Side-chain preferences of a nanobody against the chaperone modulatory protein CbpM

The surface that the nanobody covers on CbpM, a chaperone modulatory protein from Rhodospirillales, is mostly helical, with a few loops, and mixes nonpolar patches with acidic and basic side chains. Every structure here is computed rather than measured, as is every gain, loss or absence of effect.

The target sequence is: MDRNDMDQHGARWRTEEVLATCRRVSSAQLTVWVERHWLRPRHEGTGFVFSAADMARLELICDLREDLALDDEAMPVVLSLLDTVYGLRRRLRVLAEAIGDLPPEARYLLQDELRKREEKEE

The starting nanobody is: QWQLVESGGGLVQAGGSLRLSCTASGFTISTFAMGWYRQTAGNEREWVAFITIRGRTWYADSVKGRFTISRDNAKNTVYLQMNSLKPEDTAVYYCAAFDRFDYGNDHWGQGTPVTVSS

The two are predicted to dock like this:
């Protein structure tokens, strides 16, 4: 996915705009969450600029705190696990797409080898 | 393959209305925040509207009160109702999806042109 054209030129929220529209987070909390890398907004000019992806992440953090009562010690564990799981899923999807782009003979041989390996006990 | 397909664009007179649709295939939008963006020739792409998974909406100042974003997860579709259109709303409109769990991995549509004549 090419993010340069969309994220760099798309919707951008400054910290003040985030706080004005999301009442579930305080200025102090947002600062800490950025420092802890739970959110990774871009530093542009005099402050931080939050993307649409950052807003989706912020909503998730707020939901986990409110719905599951996750505290500050548990939150980084959960977020790290989510990032790891979805990172792996994305890598597998990219690999599957690359395999699908192979010539038919190469694709067949690879798929056959993968099937044999999955059928092995252990 | 994952796709977002916009529709509903076209030519409309100033003061008129259009409803844009964006339908996802290959994935469900229920765990995605959704947005609309627009781009005119020679300019950077501009954010228009954003809707969270829980349905909270945000709008660019230039469209507040005229545009409404909504989602229908059952139809796997997000909408942009555009009222009181102005010539400056002329642009190619793009739909985007932002996965709440897969941070930073966004999906974009190919765009649908909208022309507002005076």
């Amino acid at each position: 996915m090419d993010r340069n054209d969309m994220d760099q030129h798309g919707a951008r929220w400054r910290t003040e705009e985030v706080l004005a529209t999301c009442r579930r987070v305080s200025s102090a909390q947002l600062t800490v969450w950025v420092e802890r890398h739970w959110l990774r907004p871009r530093h542009e000019g005099t402050g931080f600029v939050f993307s649409a992806a950052d807003m989706a992440r912020l909503e998730l953090i707020c939901d986990l705190r409110e719905d599951l009562a996750l505290d500050d010690e548990a939150m980084p564990v959960v977020l790290s696990l989510l990032d790891t799981v979805y990172g792996l899923r994305r890598r597998l999807r990219v690999l599957a797409e690359a395999i699908g782009d192979l010539p038919p003979e190469a694709r067949y041989l690879l798929q056959d080898e993968l099937r044999k390996r999955e059928e092995k006990e252990e | 393959q994952w796709q977002l397909v916009e529709s509903g664009g076209g030519l409309v007179q100033a003061g008129g209305s259009l409803r844009l649709s964006c339908t996802a295939s290959g994935f469900t939008i229920s765990t995605f925040a959704m947005g609309w963006y627009r781009q005119t020739a020679g300019n950077e792409r501009e954010w228009v509207a954003f809707i969270t998974i829980r349905g909270r909406t945000w709008y660019a100042d230039s469209v507040k009160g005229r545009f409404t974003i909504s989602r229908d997860n059952a139809k796997n579709t997000v909408y942009l109702q555009m009222n009181s259109l102005k010539p400056e709303d002329t642009a190619v409109y793009y739909c985007a999806a932002f996965d709440r769990f897969d941070y930073g991995n966004d999906h974009w549509g190919q765009g649908t042109p909208v022309t507002v004549s005076s």

Residues are numbered sequentially along each chain, without an antibody numbering scheme. Each round makes one change to the baseline, the best design so far, and is judged against it.

The first round, R100->N in CDR3, leaves the nanobody far less likely to bind, by the model. The arginine lies against target L60 and forms a salt bridge with target D63, whereas the asparagine variant cannot be placed reliably. A short, neutral amide probably supplies neither the charge nor the nonpolar reach that this site uses.

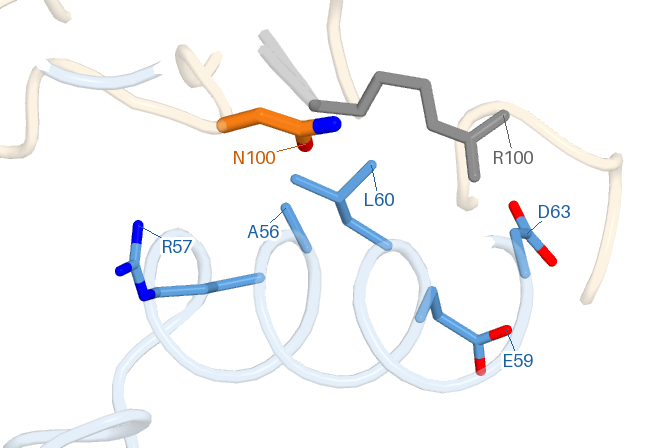
Binder R100->N, with the old side chain in gray, the new one in orange and target residues, including E59, L60 and D63, in blue. Dashes in these pictures mark polar contacts in a single prediction; the discussion ignores those that don't recur across predictions.

With W58->Y in CDR2, the model rates binding less likely. Tryptophan rests against target W13, T21 and M55, and with tyrosine the arrangement of the complex becomes uncertain. The smaller, more polar ring may cover this largely nonpolar patch less well.

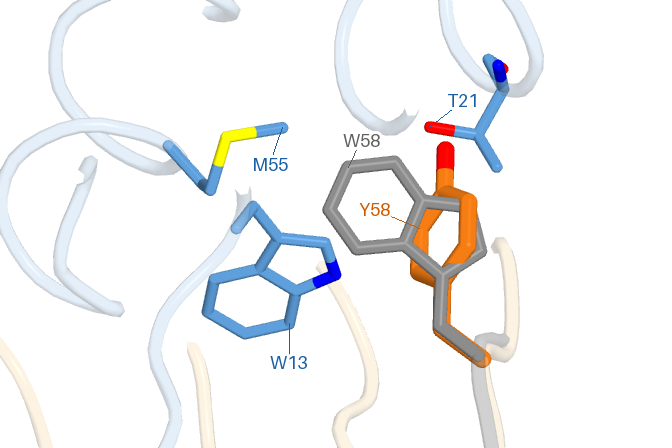
Binder W58->Y, laid onto the earlier design's pose, beside target W13, T21 and M55.

In round three, T52->F in CDR2 leaves the modelled likelihood of binding about the same. Threonine contacts target E59; phenylalanine also reaches target A56, and the nanobody shifts. Among other adjustments, binder R56 gains a salt bridge to target E59, while binder F50 loses contact with target M55. Gains and losses appear to cancel, and threonine stays.

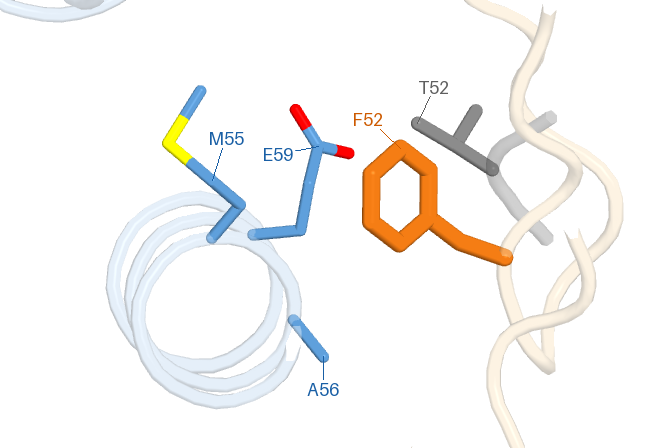
Binder T52->F with target M55, A56 and E59.

Y103->K, in CDR3, makes binding much less likely in the model. The tyrosine sits against target R40, A53, D54 and R57, hydrogen bonding to D54 and to the backbone of R40. No dependable placement emerges for the lysine variant, plausibly because it gives up the ring and brings positive charge toward the target's arginines.

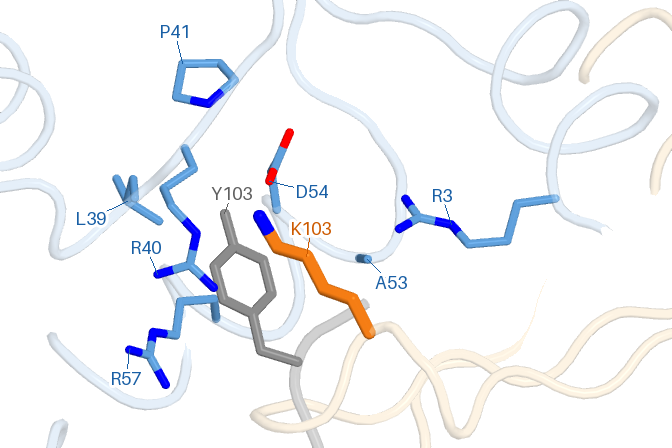
Binder Y103->K, overlaid on the earlier design's pose, among target R40, A53, D54 and R57.

Round five tries R100->V, and the design is predicted to be less likely to bind. Its position on the target is unresolved, and valine cannot reproduce the salt bridge to target D63. The penalty is milder than with asparagine, perhaps because a nonpolar side chain better suits the neighboring target L60.

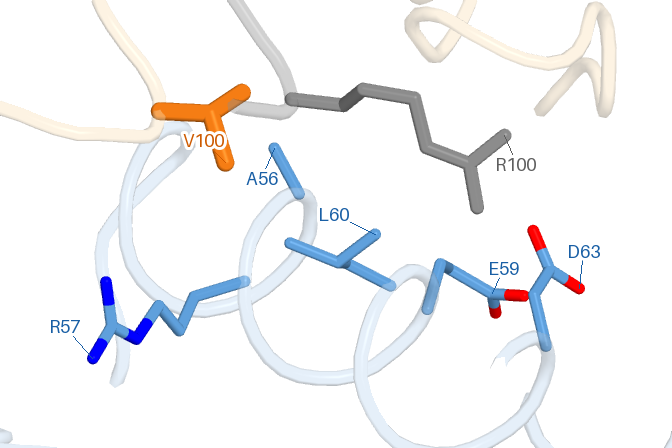
Binder R100->V near target A56, E59, L60 and D63.

After D102->R in CDR3, the model finds binding far less likely. Aspartate touches target Y86 and pairs with target R90, while the variant yields no trustworthy complex. Reversing the charge presumably turns that attraction into repulsion.

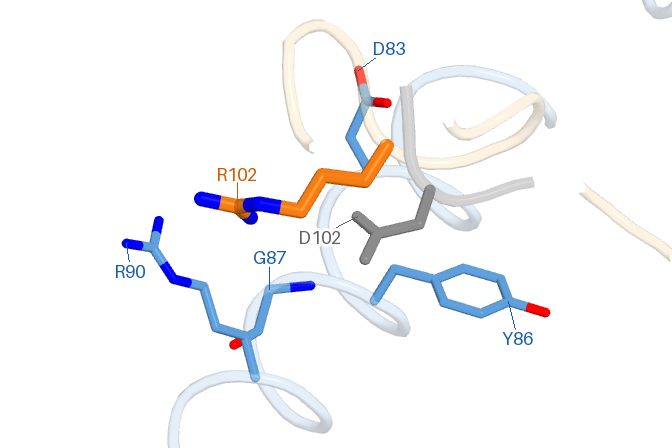
Binder D102->R with target D83, Y86, G87 and R90.

Round seven, R56->V in CDR2, gives a design more likely to bind, by the model. Arginine donates a hydrogen bond to the backbone of target T21, whereas valine has no consistent partner on the target. The contacts do not explain the gain. V56 is carried into the new baseline.

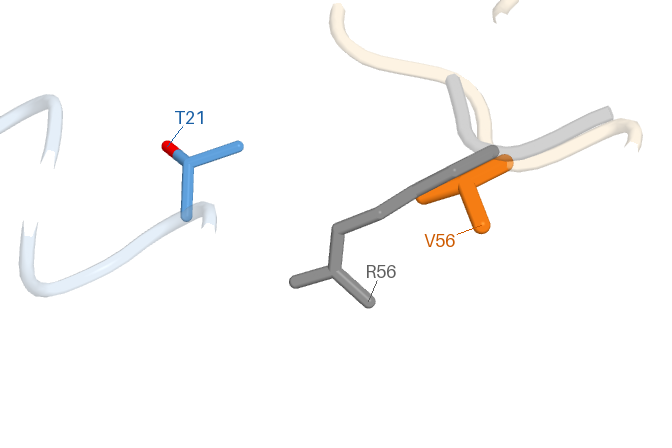
Binder R56->V beside target T21.

D99->I, in CDR3, makes the nanobody far less likely to bind in the prediction. The aspartate only grazes target Y86, so its contacts hardly explain why the variant has no reliable placement. It may help shape the loop, or complement the target's basic R90 and R93 from a distance.

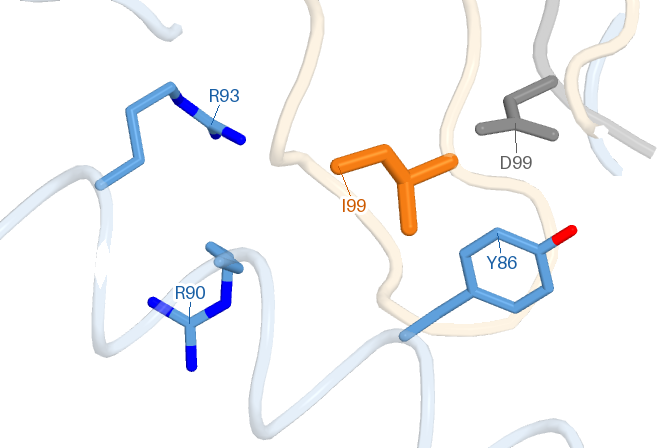
Binder D99->I with target Y86, R90 and R93.

In round nine, Y103->N is computed to be much less likely to bind. The baseline tyrosine retains the interactions described above and also meets target L39; with asparagine, the binding geometry is in doubt. An amide can form hydrogen bonds, but this one is probably too short to reach the same partners or fill the ring's space.

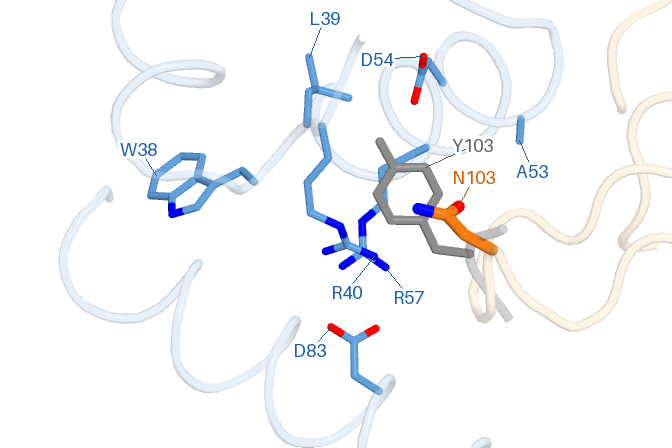
Binder Y103->N, laid onto the earlier design's pose, among target L39, R40, D54 and R57.

The model judges R54->L, in CDR2, far less likely to bind. Arginine forms salt bridges with target D63 and D67, although it also lies near the positive target R24. Leucine merely brushes target E59. Losing the acidic partners seems to cost much more than relieving that repulsion returns.

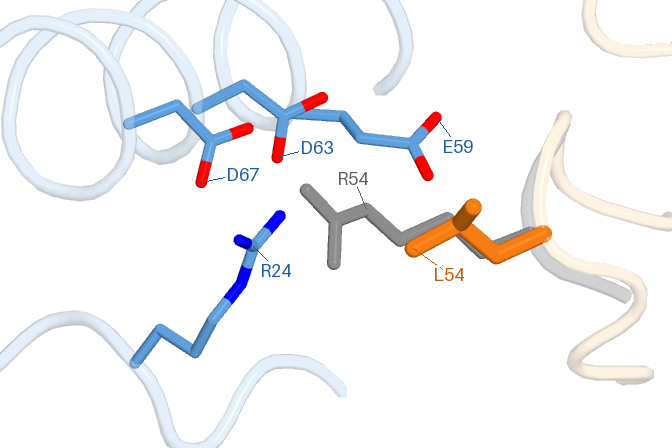
Binder R54->L with target R24, E59, D63 and D67.

Round eleven brings G104->R to CDR3, and predicted binding becomes far less likely. Glycine makes only faint contact with target R3, N4 and A53, and the arginine variant cannot be positioned with confidence. A large side chain may crowd this spot or alter the loop, and its charge would be poorly matched to target R3.

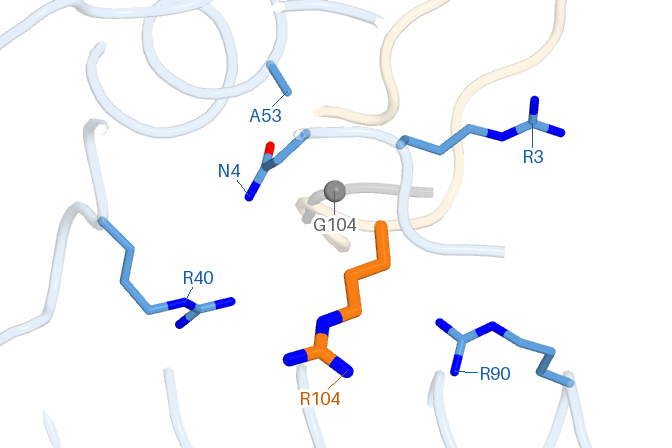
Binder G104->R, overlaid on the earlier design's pose, near target R3, N4, R40, A53 and R90.

With Y103->F, the design is much less likely to bind, according to the model. Phenylalanine keeps the ring and lacks only the hydroxyl, yet the complex is again poorly defined. This suggests that the hydrogen bonds to target D54 and the target R40 backbone are central. Taken with lysine and asparagine, it points to a need for a hydroxyl held in place by a rigid ring.

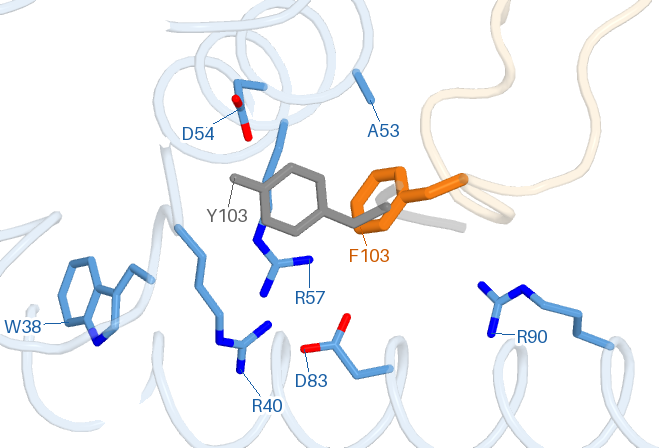
Binder Y103->F among target R40, A53, D54 and R57.

In round thirteen, G104->A lowers the modelled likelihood of binding. Glycine's light contacts give way to a slight touch on target R90. Binder Y103 parts from target L39 and binder N105 from target R90, although binder D106 also moves clear of the like-charged target D7. Since both alanine and arginine are penalized, the loop may depend on glycine's small size or backbone freedom.

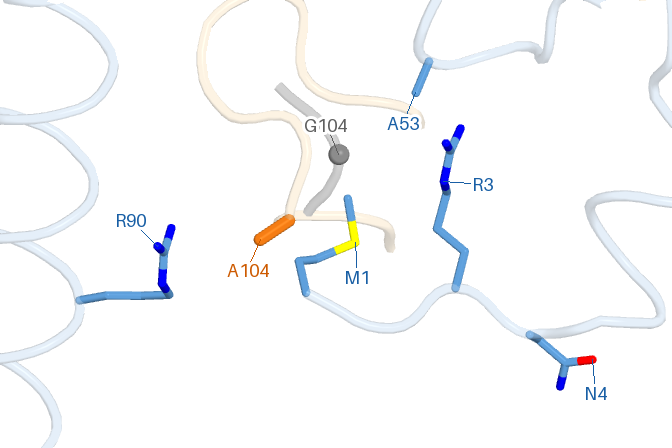
Binder G104->A with target R3, N4, A53 and R90.

I53->V, in CDR2, makes binding more likely in the model. Isoleucine scarcely meets target E59, whereas the valine's backbone hydrogen bonds to it. Binder R100 gains a salt bridge to the same glutamate, while binder N105 loses contact with target R90. The smaller side chain may let the loop settle closer to the acidic helix. V53 joins V56 in the baseline.

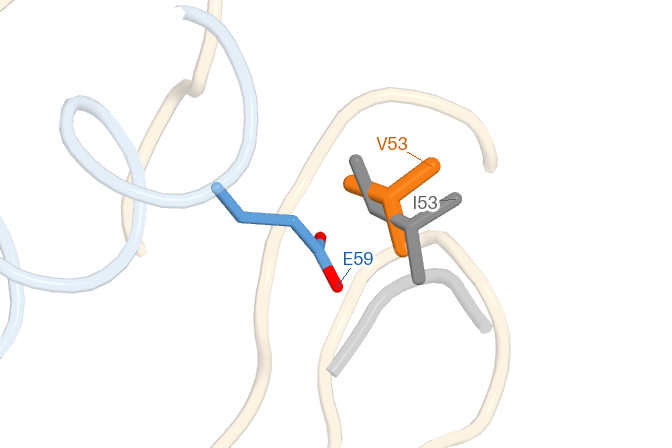
Binder I53->V beside target E59.

Round fifteen introduces N105->D in CDR3, which the model rates more likely to bind. The asparagine has no persistent target contact in this baseline, while aspartate lies against target R90. Charge complementarity is a reasonable explanation, though no salt bridge is seen. Binder Q1 and W58 gain contacts with target E97 and E17, respectively, and binder F98 loses target A53. D105 is kept.

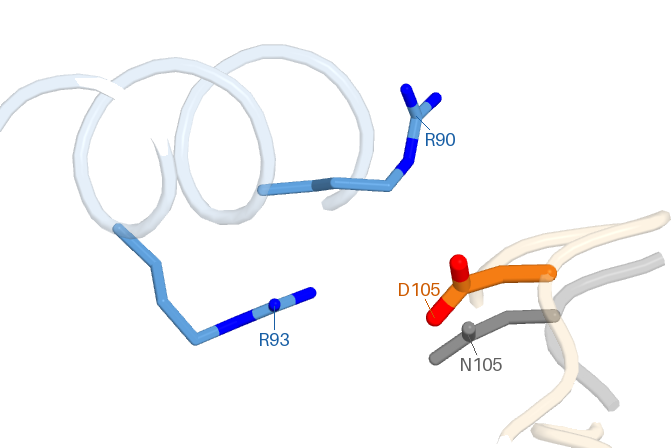
Binder N105->D with target R90 and R93.

With D106->E in CDR3, the nanobody is about as likely to bind as before, by the model. Aspartate sits near the like-charged target D7, and glutamate instead skims target M6. Easing that apparent repulsion brings no clear benefit, so the baseline retains D106.

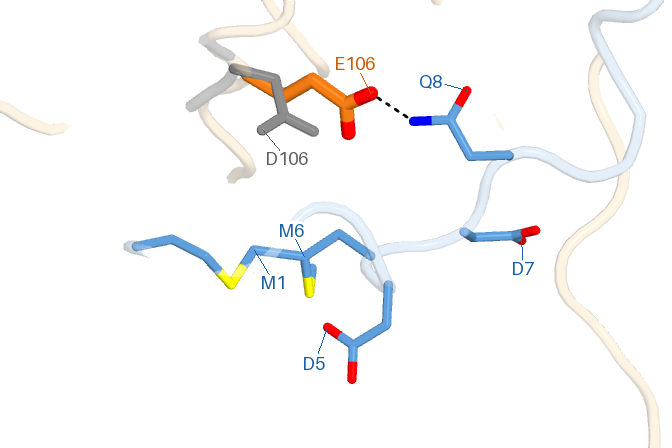
Binder D106->E near target D5, M6, D7 and Q8.

The best design of the series combines I53->V, R56->V and N105->D. It is predicted to be far more likely to bind than the starting nanobody, and its interface is modelled with confidence.

Its sequence is: QWQLVESGGGLVQAGGSLRLSCTASGFTISTFAMGWYRQTAGNEREWVAFITVRGVTWYADSVKGRFTISRDNAKNTVYLQMNSLKPEDTAVYYCAAFDRFDYGDDHWGQGTPVTVSS

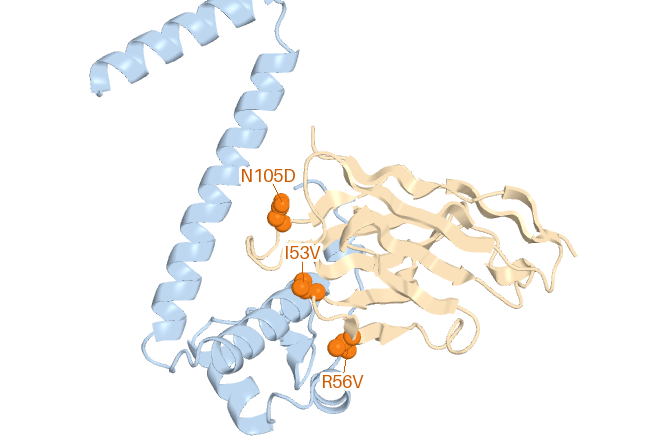
The whole final complex, with the target in pale blue, the binder in pale orange and the side chains that differ from the start as orange spheres.

Against CbpM, the predictions favor a binder that matches charge patch by patch. Binder R54 and R100 face the target's acidic E59, D63 and D67, while aspartates at binder positions 102 and 105 face target R90. Binder position 103 appears to need tyrosine, with both its ring and its hydroxyl, and position 58 prefers tryptophan to tyrosine over target W13, T21 and M55. The binder's W47, F50 and F101 add aromatic contacts, although their importance is untested.

Binder positions with little side-chain contact also count: the model prefers valine at 53 and 56, aspartate at 99 and glycine at 104, and tolerates phenylalanine at 52 and glutamate at 106. It disfavors removing or reversing the salt-bridging charges, replacing the tyrosine at 103, putting isoleucine at 99 and adding bulk at 104.